Side-chain replacements in a minibinder against RimM

A lone tryptophan sits on a strand of ribosome maturation factor RimM from Ligilactobacillus salivarius, in a site that combines nonpolar side chains, acidic residues and exposed backbone. The starting design, an 84-residue minibinder, meets this site with three helices and a tail.

Target: MNYYEVGKIVNTHGIKGELKIISKTDFPEDRFKPGNILYIRDNGKINSYEIKSHRTHKQFEMITFKGLENINLVENLKGKILEISEEQQENLSDGNYYHHQIIGLDVFSEDNNYIGVIKEIMSPGANDVWVVKRKGSSDLLLPAIKDVIKKIDLEQNKVIIELLDGLD

Starting design: MARRLREIRRLRNKAFGFLYAVMDEPFPSEERIEEFFRDFLAFARSEGVKMSEEEIREIFLQGLERAREEWLRNGPPEPVPSRR

A model of the two together, with the target as the first chain:
């Protein structure tokens, strides 16, 4: 199983087991949410910890782990790397997708006609634009909006779209 | 002549789709429109579009008019966000 770094414990804070974290994730509110599991590797063994509390202080994320609410229980975690599993990396809250989940998806019409493959995502404004490479045609620019993107099927590696009049 | 007109129409359609996605209001500032145009121009050049910058801008502004009409008719589009 692959694991991915989401932060580093740089210090303890106070005597009640709070840990000061430098975040390495773009999704700190999701990754450090109470109830979520983080992993710390120690001497080749990976251990799991459940987050009890989270707050942001300046540029740091401050967390406590359930059952480790005393400085004596967490002092040895200073300097350790916090990780999430590959499964956690692929999950986002409520309808969000990572770019790597979208890039490479095959694009089909609602009539199940193949259109092309998503090669790139542009993010210059309010909504993303998915760039679809097509054989024999110029790239298609898809607004990443619900009127256009009808279904995302990661298991079948495809997305179903409906083109608005004038998009192609 | 028909080939040229199809090329213009296709580029205008791409400008419409792009602008409809990226606008957060129907009347963006001139500065904001220029930022969007710079990204669109870079895309057009990557596709091998040979038109002058001024020609591409004229087409882009036609796409903006269409995107504005769609925005005013239907309101802000509902996102399908993705991020890393």
């Amino acid at each position: 199983m692959n694991y991915y770094e989401v932060g580093k414990i740089v210090n303890t804070h106070g005597i009640k087991g709070e840990l000061k974290i430098i975040s390495k994730t773009d999704f700190p509110e999701d990754r450090f949410k109470p109830g979520n599991i983080l992993y710390i590797r120690d001497n080749g063994k990976i251990n799991s910890y459940e987050i009890k509390s989270h707050r942001t202080h300046k540029q740091f994320e401050m967390i406590t782990f359930k059952g480790l609410e005393n400085i004596n229980l967490v002092e040895n975690l200073k300097g350790k790397i916090l990780e999430i599993s590959e499964e956690q990396q692929e999950n986002l809250s409520d309808g969000n997708y990572y770019h790597h989940q979208i890039i490479g998806l095959d694009v089909f019409s609602e009539d199940n006609n193949y259109i092309g493959v998503i090669k790139e995502i542009m993010s210059p404004g309010a909504n993303d634009v998915w760039v679809v490479k097509r054989k024999g045609s110029s790239d298609l620019l898809l607004p990443a909006i619900k009127d256009v993107i009808k279904k995302i099927d990661l298991e079948q590696n495809k997305v179903i779209i409906e083109l608005l009049d004038g998009l192609d | 002549m028909a080939r040229r007109l199809r090329e213009i129409r296709r580029l205008r359609n791409k400008a419409f789709g792009f602008l409809y996605a990226v606008m957060d209001e129907p009347f963006p500032s001139e500065e904001r429109i220029e930022e969007f145009f710079r990204d669109f121009l870079a895309f057009a050049r990557s596709e091998g579009v040979k038109m002058s910058e001024e020609e591409i801008r004229e087409i882009f502004l036609q796409g903006l008019e269409r995107a504005r009409e769609e925005w005013l008719r239907n309101g802000p589009p509902e996102p399908v966000p993705s991020r890393r």

Every structure here is computed, and every binding outcome is inferred from those models, with nothing measured. Each variant makes replacements in the best binder so far, called the working design, and they carry forward only where stated.

1. Problem: Does changing arginine 9 to lysine and serine 82 to asparagine improve binding? Solution: No, the prediction is roughly neutral. Position 9 has no lasting contact either way. Asn82 keeps the hydrogen bond to target Asp128 and adds one to His99, but stops resting against Tyr97, perhaps an even trade.

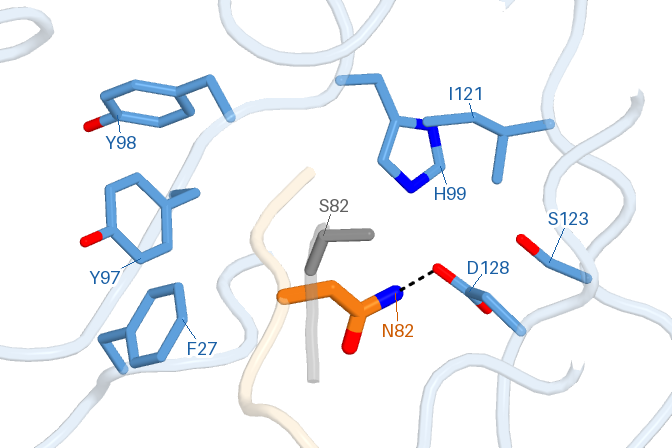
Serine 82 (gray) to asparagine (orange), with target residues in blue, including Tyr97, His99 and Asp128. Each close-up shows one of several predicted models, with close polar atoms joined by dashes; the text goes by what most predictions agree on, which may be fewer bonds.

2. Problem: Does changing methionine 23 to leucine, aspartate 39 to valine, proline 81 to arginine and serine 82 to threonine improve binding, or is it a liability? Solution: Neither; it is predicted to be neutral. Val39 settles against target Pro124, Arg81 adds a backbone hydrogen bond to target Gly95, and Thr82 engages target His99. Binder Glu78, however, loses its salt bridge to target Lys146.

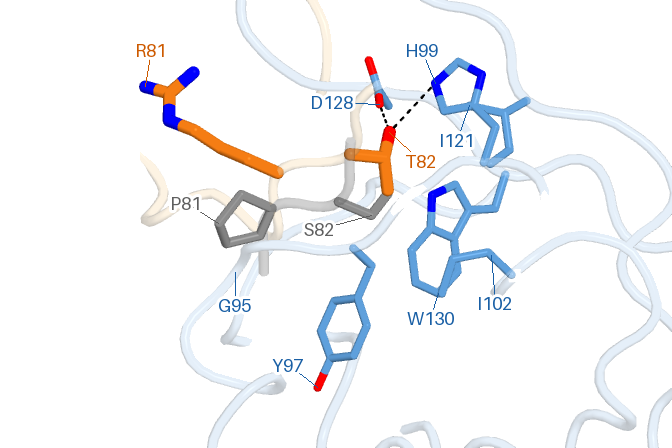
Serine 82 to threonine and proline 81 to arginine, near target Gly95, Tyr97, His99 and Asp128.

3. Problem: Suppose glycine 17 were changed to alanine. Would this become a poorer binder? Solution: No, a better one in the prediction. Glycine only grazes target Pro143 and Leu167, whereas alanine nestles against Leu141 and Pro143. Its methyl group plausibly fills a small nonpolar gap and may steady the first helix. This becomes the working design.

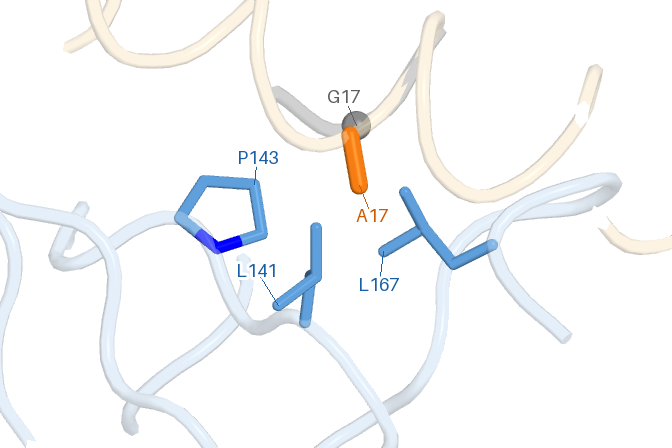
Glycine 17 to alanine, beside target Leu141, Pro143 and Leu167.

4. Problem: Does changing phenylalanine 16 to tyrosine, leucine 19 to valine, valine 22 to alanine and glutamate 47 to lysine leave affinity intact? Solution: Predicted affinity actually increases. Lys47 replaces a repulsion from target Asp139 with salt bridges to Asp139 and Glu120, a likely contributor, though its effect is not isolated. Tyr16 keeps the old ring's contacts, Val19 makes no lasting ones, and Ala22 still meets target Pro124 and Ala126. All four replacements carry forward.

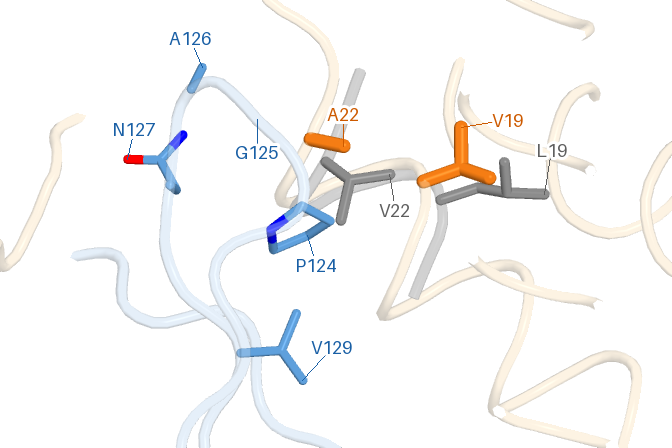
Valine 22 to alanine and leucine 19 to valine, with target Pro124, Gly125 and Ala126.

5. Problem: Could you say whether changing tyrosine 16 to glutamine, phenylalanine 18 to tyrosine, arginine 83 to isoleucine and arginine 84 to lysine is favorable? Solution: No, it is predicted to be unfavorable. Gln16 gives up the ring's contact with target Gly166 and Leu167. Tyr18 keeps its partners, Ile83 retains its backbone bonds and Lys84 leans on target His99, so position 16 is the suspected but unproven cause.

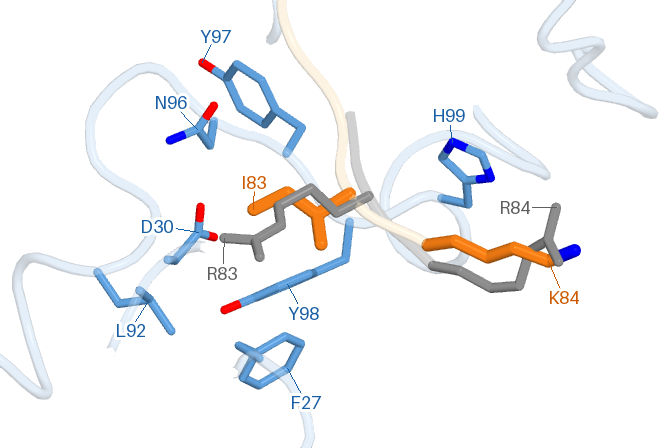
Arginine 83 to isoleucine and arginine 84 to lysine, near target Phe27, Tyr98 and His99.

6. Problem: Does changing proline 81 to arginine improve binding? Solution: No, the computed effect is roughly neutral. The backbone bond to target Tyr97 persists, while contact with Asn96 gives way to a backbone bond with Gly95. The new charge finds no salt-bridge partner.

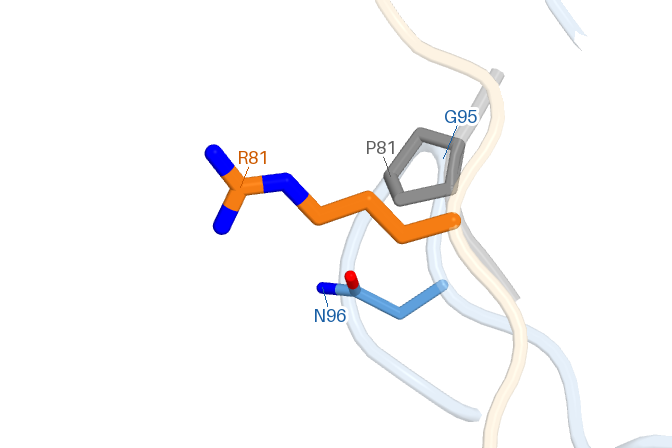
Proline 81 to arginine, beside target Gly95 and Asn96.

7. Problem: Does changing phenylalanine 43 to tyrosine and glutamate 70 to arginine improve binding, or is it a liability? Solution: It slightly improves predicted binding. Tyr43 covers target Met122 and Leu141, as phenylalanine does. Arg70 stays against target Leu164 and gains a salt bridge to Asp147, which may explain the pair's small advantage. Both enter the working design.

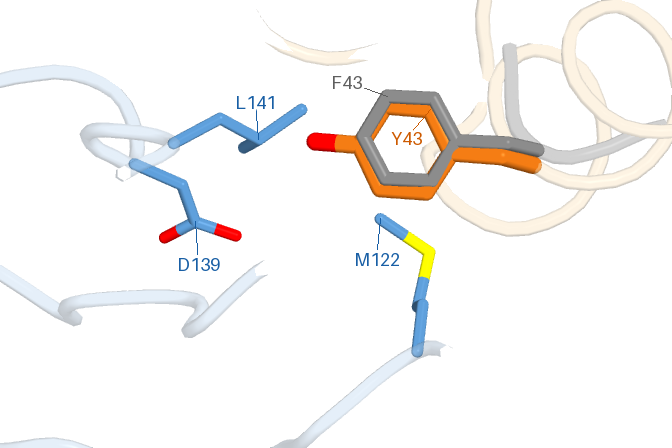
Phenylalanine 43 to tyrosine, with target Met122, Asp139 and Leu141.

8. Problem: Suppose we change alanine 17 to tyrosine and methionine 23 to glutamine. Would the binder be poorer? Solution: No, it is predicted to be about as good. Tyr17 keeps alanine's contacts and reaches target Leu164 and Leu167, hydrogen bonding to their backbones, while Gln23 stays peripheral. Binder Asn13 and Tyr16 lose touch with target Gly166, possibly offsetting the gain.

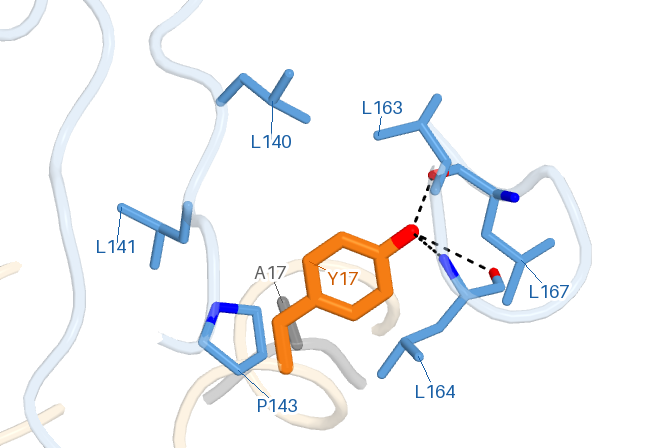
Alanine 17 to tyrosine, among target Leu141, Pro143, Leu164 and Leu167.

9. Problem: Does changing methionine 23 to arginine leave affinity intact? Solution: No, predicted affinity drops sharply. Methionine only brushes target Ala126, and arginine scarcely reaches Asn127, so local contacts do not explain the drop. Binder Ala17 loses target Pro143 and binder Lys47 loses target Glu120, suggesting a wider shift in fit.

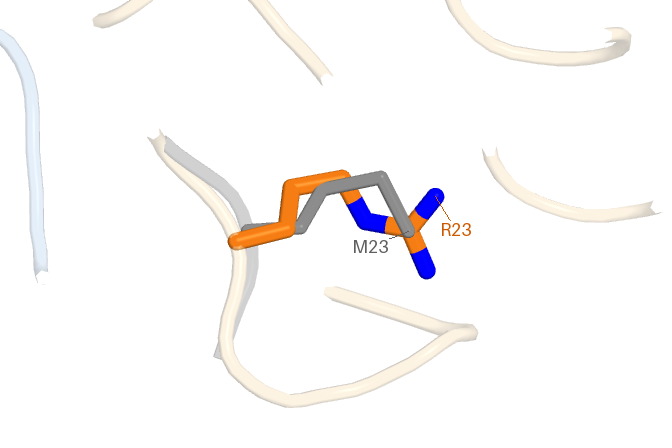
Methionine 23 to arginine, with the old binder laid onto the new pose and no target residue close enough to draw.

10. Problem: Is changing proline 81 to arginine favorable in the present working design? Solution: It is predicted to be neither favorable nor harmful. As in variant 6, it exchanges contact with target Asn96 for a backbone bond to Gly95 and preserves the bond to Tyr97.

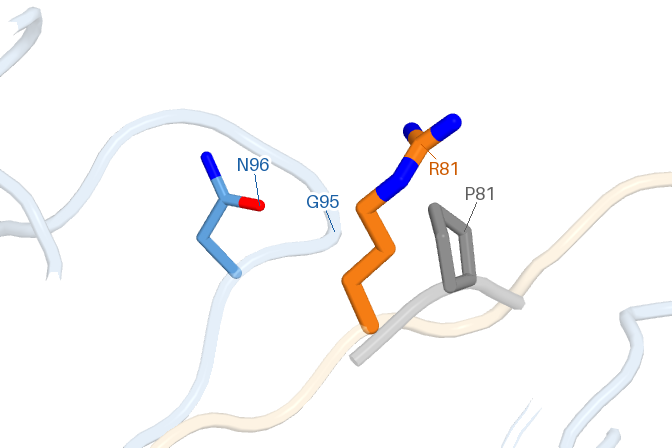
Proline 81 to arginine, next to target Gly95 and Asn96.

11. Problem: Does changing valine 80 to tryptophan and arginine 83 to methionine improve binding? Solution: No, modelled binding is roughly unchanged. Trp80 reaches target Ile152 but leaves Trp130 and Ala144. Met83 trades backbone bonds and a salt bridge with target Asp94 for broader packing that extends to Ile102. The contacts seem rearranged without net benefit.

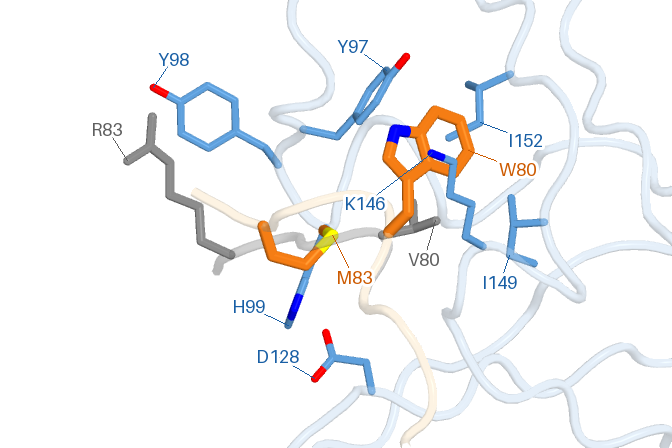
Valine 80 to tryptophan and arginine 83 to methionine, with target Tyr97, Tyr98, His99, Ile149 and Ile152.

12. Problem: Does changing proline 81 to threonine improve binding, or is it a liability? Solution: Neither; the prediction is neutral. Like arginine, threonine leaves target Asn96 and bonds through its backbone to Gly95 and Tyr97. The main chain probably matters more here than the side chain.

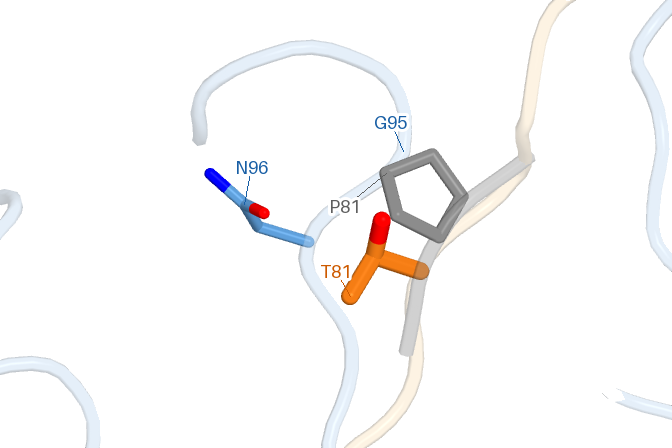
Proline 81 to threonine, beside target Gly95 and Asn96.

13. Problem: Suppose we return alanine 17 to glycine. Would the binder be poorer? Solution: No, it is expected to bind about as well. Contact with target Leu141 and Pro143 fades, while binder Tyr20 gains target Leu164. The benefit of alanine in variant 3 may therefore depend on the surrounding sequence.

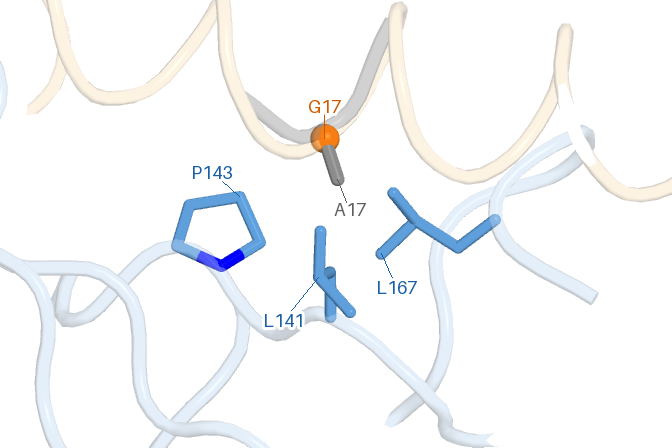
Alanine 17 to glycine, near target Leu141, Pro143 and Leu167.

14. Problem: Does changing asparagine 13 to phenylalanine, tyrosine 16 to phenylalanine, lysine 47 to arginine and glutamate 78 to lysine leave affinity intact? Solution: Yes, predicted affinity is intact. Positions 13 and 16 shift from target Gly166 and Leu167 toward Leu164. Arg47 preserves the salt bridges to target Glu120 and Asp139, though it approaches the positive Lys133. Lys78 forfeits the salt bridge to target Lys146 but keeps the backbone bond.

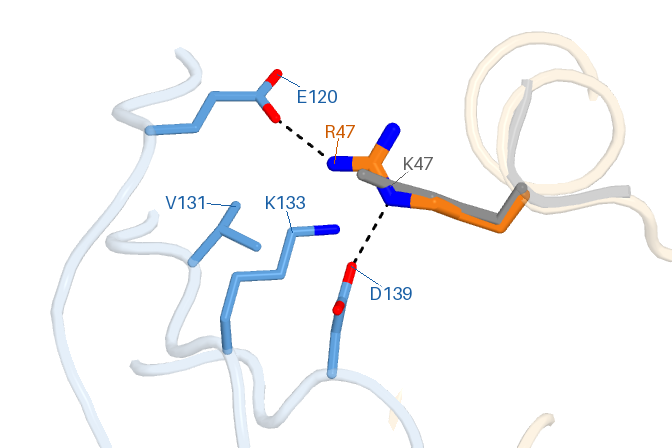
Lysine 47 to arginine, with target Glu120, Lys133 and Asp139.

15. Problem: Could you say whether changing tyrosine 16 to phenylalanine, alanine 22 to isoleucine, proline 81 to arginine and serine 82 to tyrosine is favorable? Solution: No, the prediction is strongly unfavorable. Ile22 loses the backbone bond to target Ala126, and binder Ala21 loses its backbone pairing with target Asn127. Tyr82 gains contact with target Trp130. Bulk at 22 or 82 may disturb the fit, since the other two replacements appear in neutral variants.

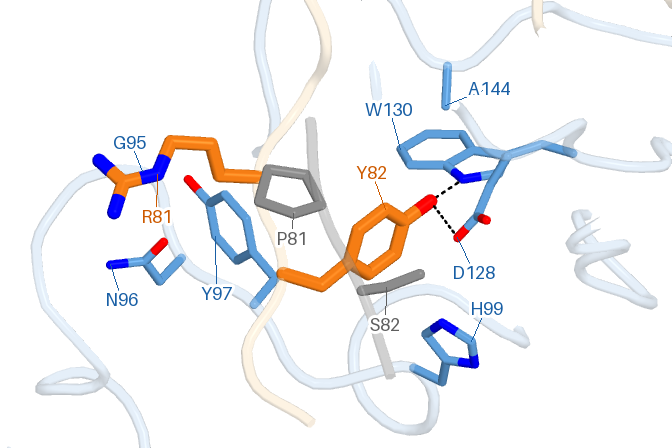
Serine 82 to tyrosine and proline 81 to arginine, near target Asn96, Tyr97, Asp128 and Trp130.

16. Problem: Does changing asparagine 13 to threonine and methionine 23 to tryptophan improve binding? Solution: No, it makes predicted binding far worse. Thr13 stays by target Gly166 and Leu167, and Trp23 merely skims target Ala126. Elsewhere, salt bridges to target Lys146 and Asp147 disappear. Variant 9 casts suspicion on position 23, but its own contacts offer no explanation.

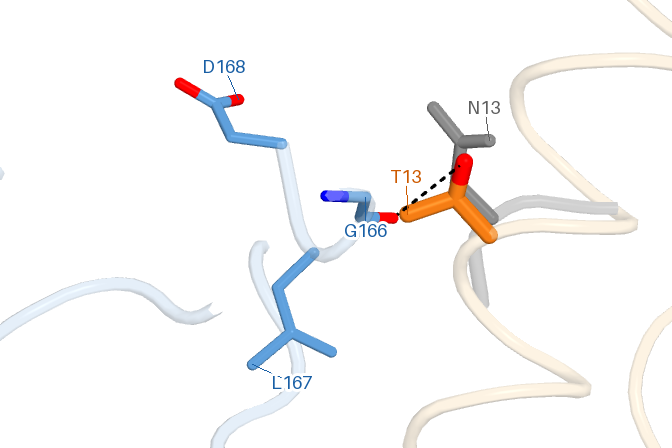
Asparagine 13 to threonine, beside target Gly166, Leu167 and Asp168.

17. Problem: Does changing glutamate 78 to lysine and proline 81 to arginine improve binding, or is it a liability? Solution: Neither; it is computed to be neutral. Arg81 now reaches target Asp26 and Phe27. Lys78 again keeps the backbone bond to target Lys146 without the salt bridge, suggesting that this charge pair is dispensable.

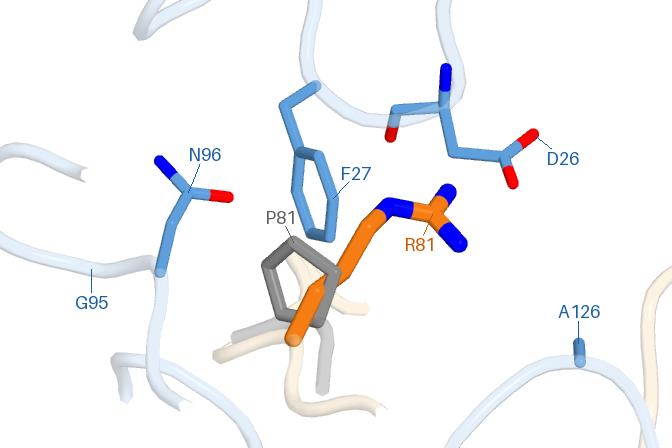
Proline 81 to arginine, near target Asp26, Phe27 and Gly95, with the old binder laid onto the new pose.

18. Problem: Suppose we change proline 81 to arginine and serine 82 to threonine. Would the binder be poorer? Solution: Yes, slightly poorer in the prediction. Thr82 keeps serine's hydrogen bonds and adds contact with target Trp130, but Arg81 leaves target Asn96 and binder Lys47 loses its bridge to target Glu120. Both replacements also occur in neutral variant 2, so the penalty may depend on context.

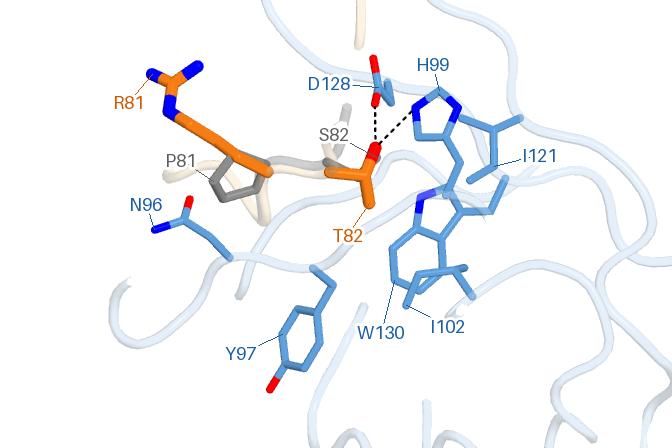
Serine 82 to threonine and proline 81 to arginine, near target Tyr97, His99, Asp128 and Trp130, with the old binder laid onto the new pose.

The best design overall is variant 7, which has a confidently modelled interface and is predicted to bind far better than the start. Its new residues are Tyr16, Ala17, Val19, Ala22, Tyr43, Lys47 and Arg70.

Final design: MARRLREIRRLRNKAYAFVYAAMDEPFPSEERIEEFFRDFLAYARSKGVKMSEEEIREIFLQGLERARERWLRNGPPEPVPSRR

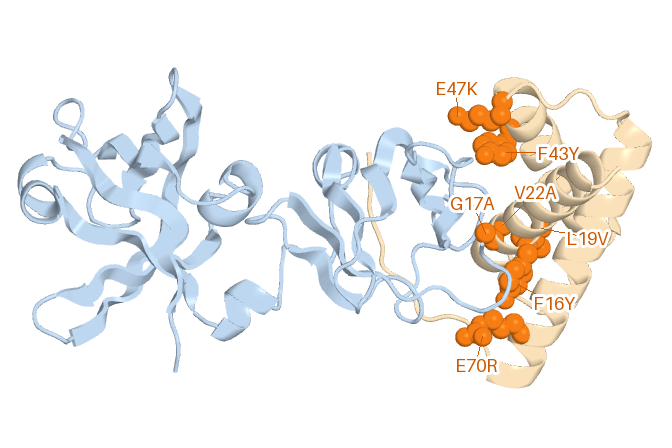
The final complex, with the target pale blue, the binder pale orange and side chains that differ from the start as orange spheres.

What does RimM want from a binder? The predictions favor helices that cover its nonpolar surface, with aromatic rings at binder position 16 against target Gly166 and Leu167, and at 18 and 43 around target Met122. Alanines at binder positions 21 and 22 suit close backbone pairing with target Asn127 and Ala126. Alanine also fits at 17, over target Leu141 and Pro143, although that position tolerates other sizes. Positive side chains at binder positions 47 and 70 accompany predicted gains, facing target Glu120, Asp139 and Asp147.

In the binder's tail, the predictions favor backbone pairing with target Tyr97 and the loop around Ala144, a nonpolar residue at 80, and a small hydrogen-bonding residue at 82 for target Asp128. Binder positions 78 and 81 are permissive. The clearest thing to avoid is arginine at 23. Tryptophan at 23, glutamine at 16 and bulky residues at 22 or 82 are also suspect, though each appears only alongside other replacements.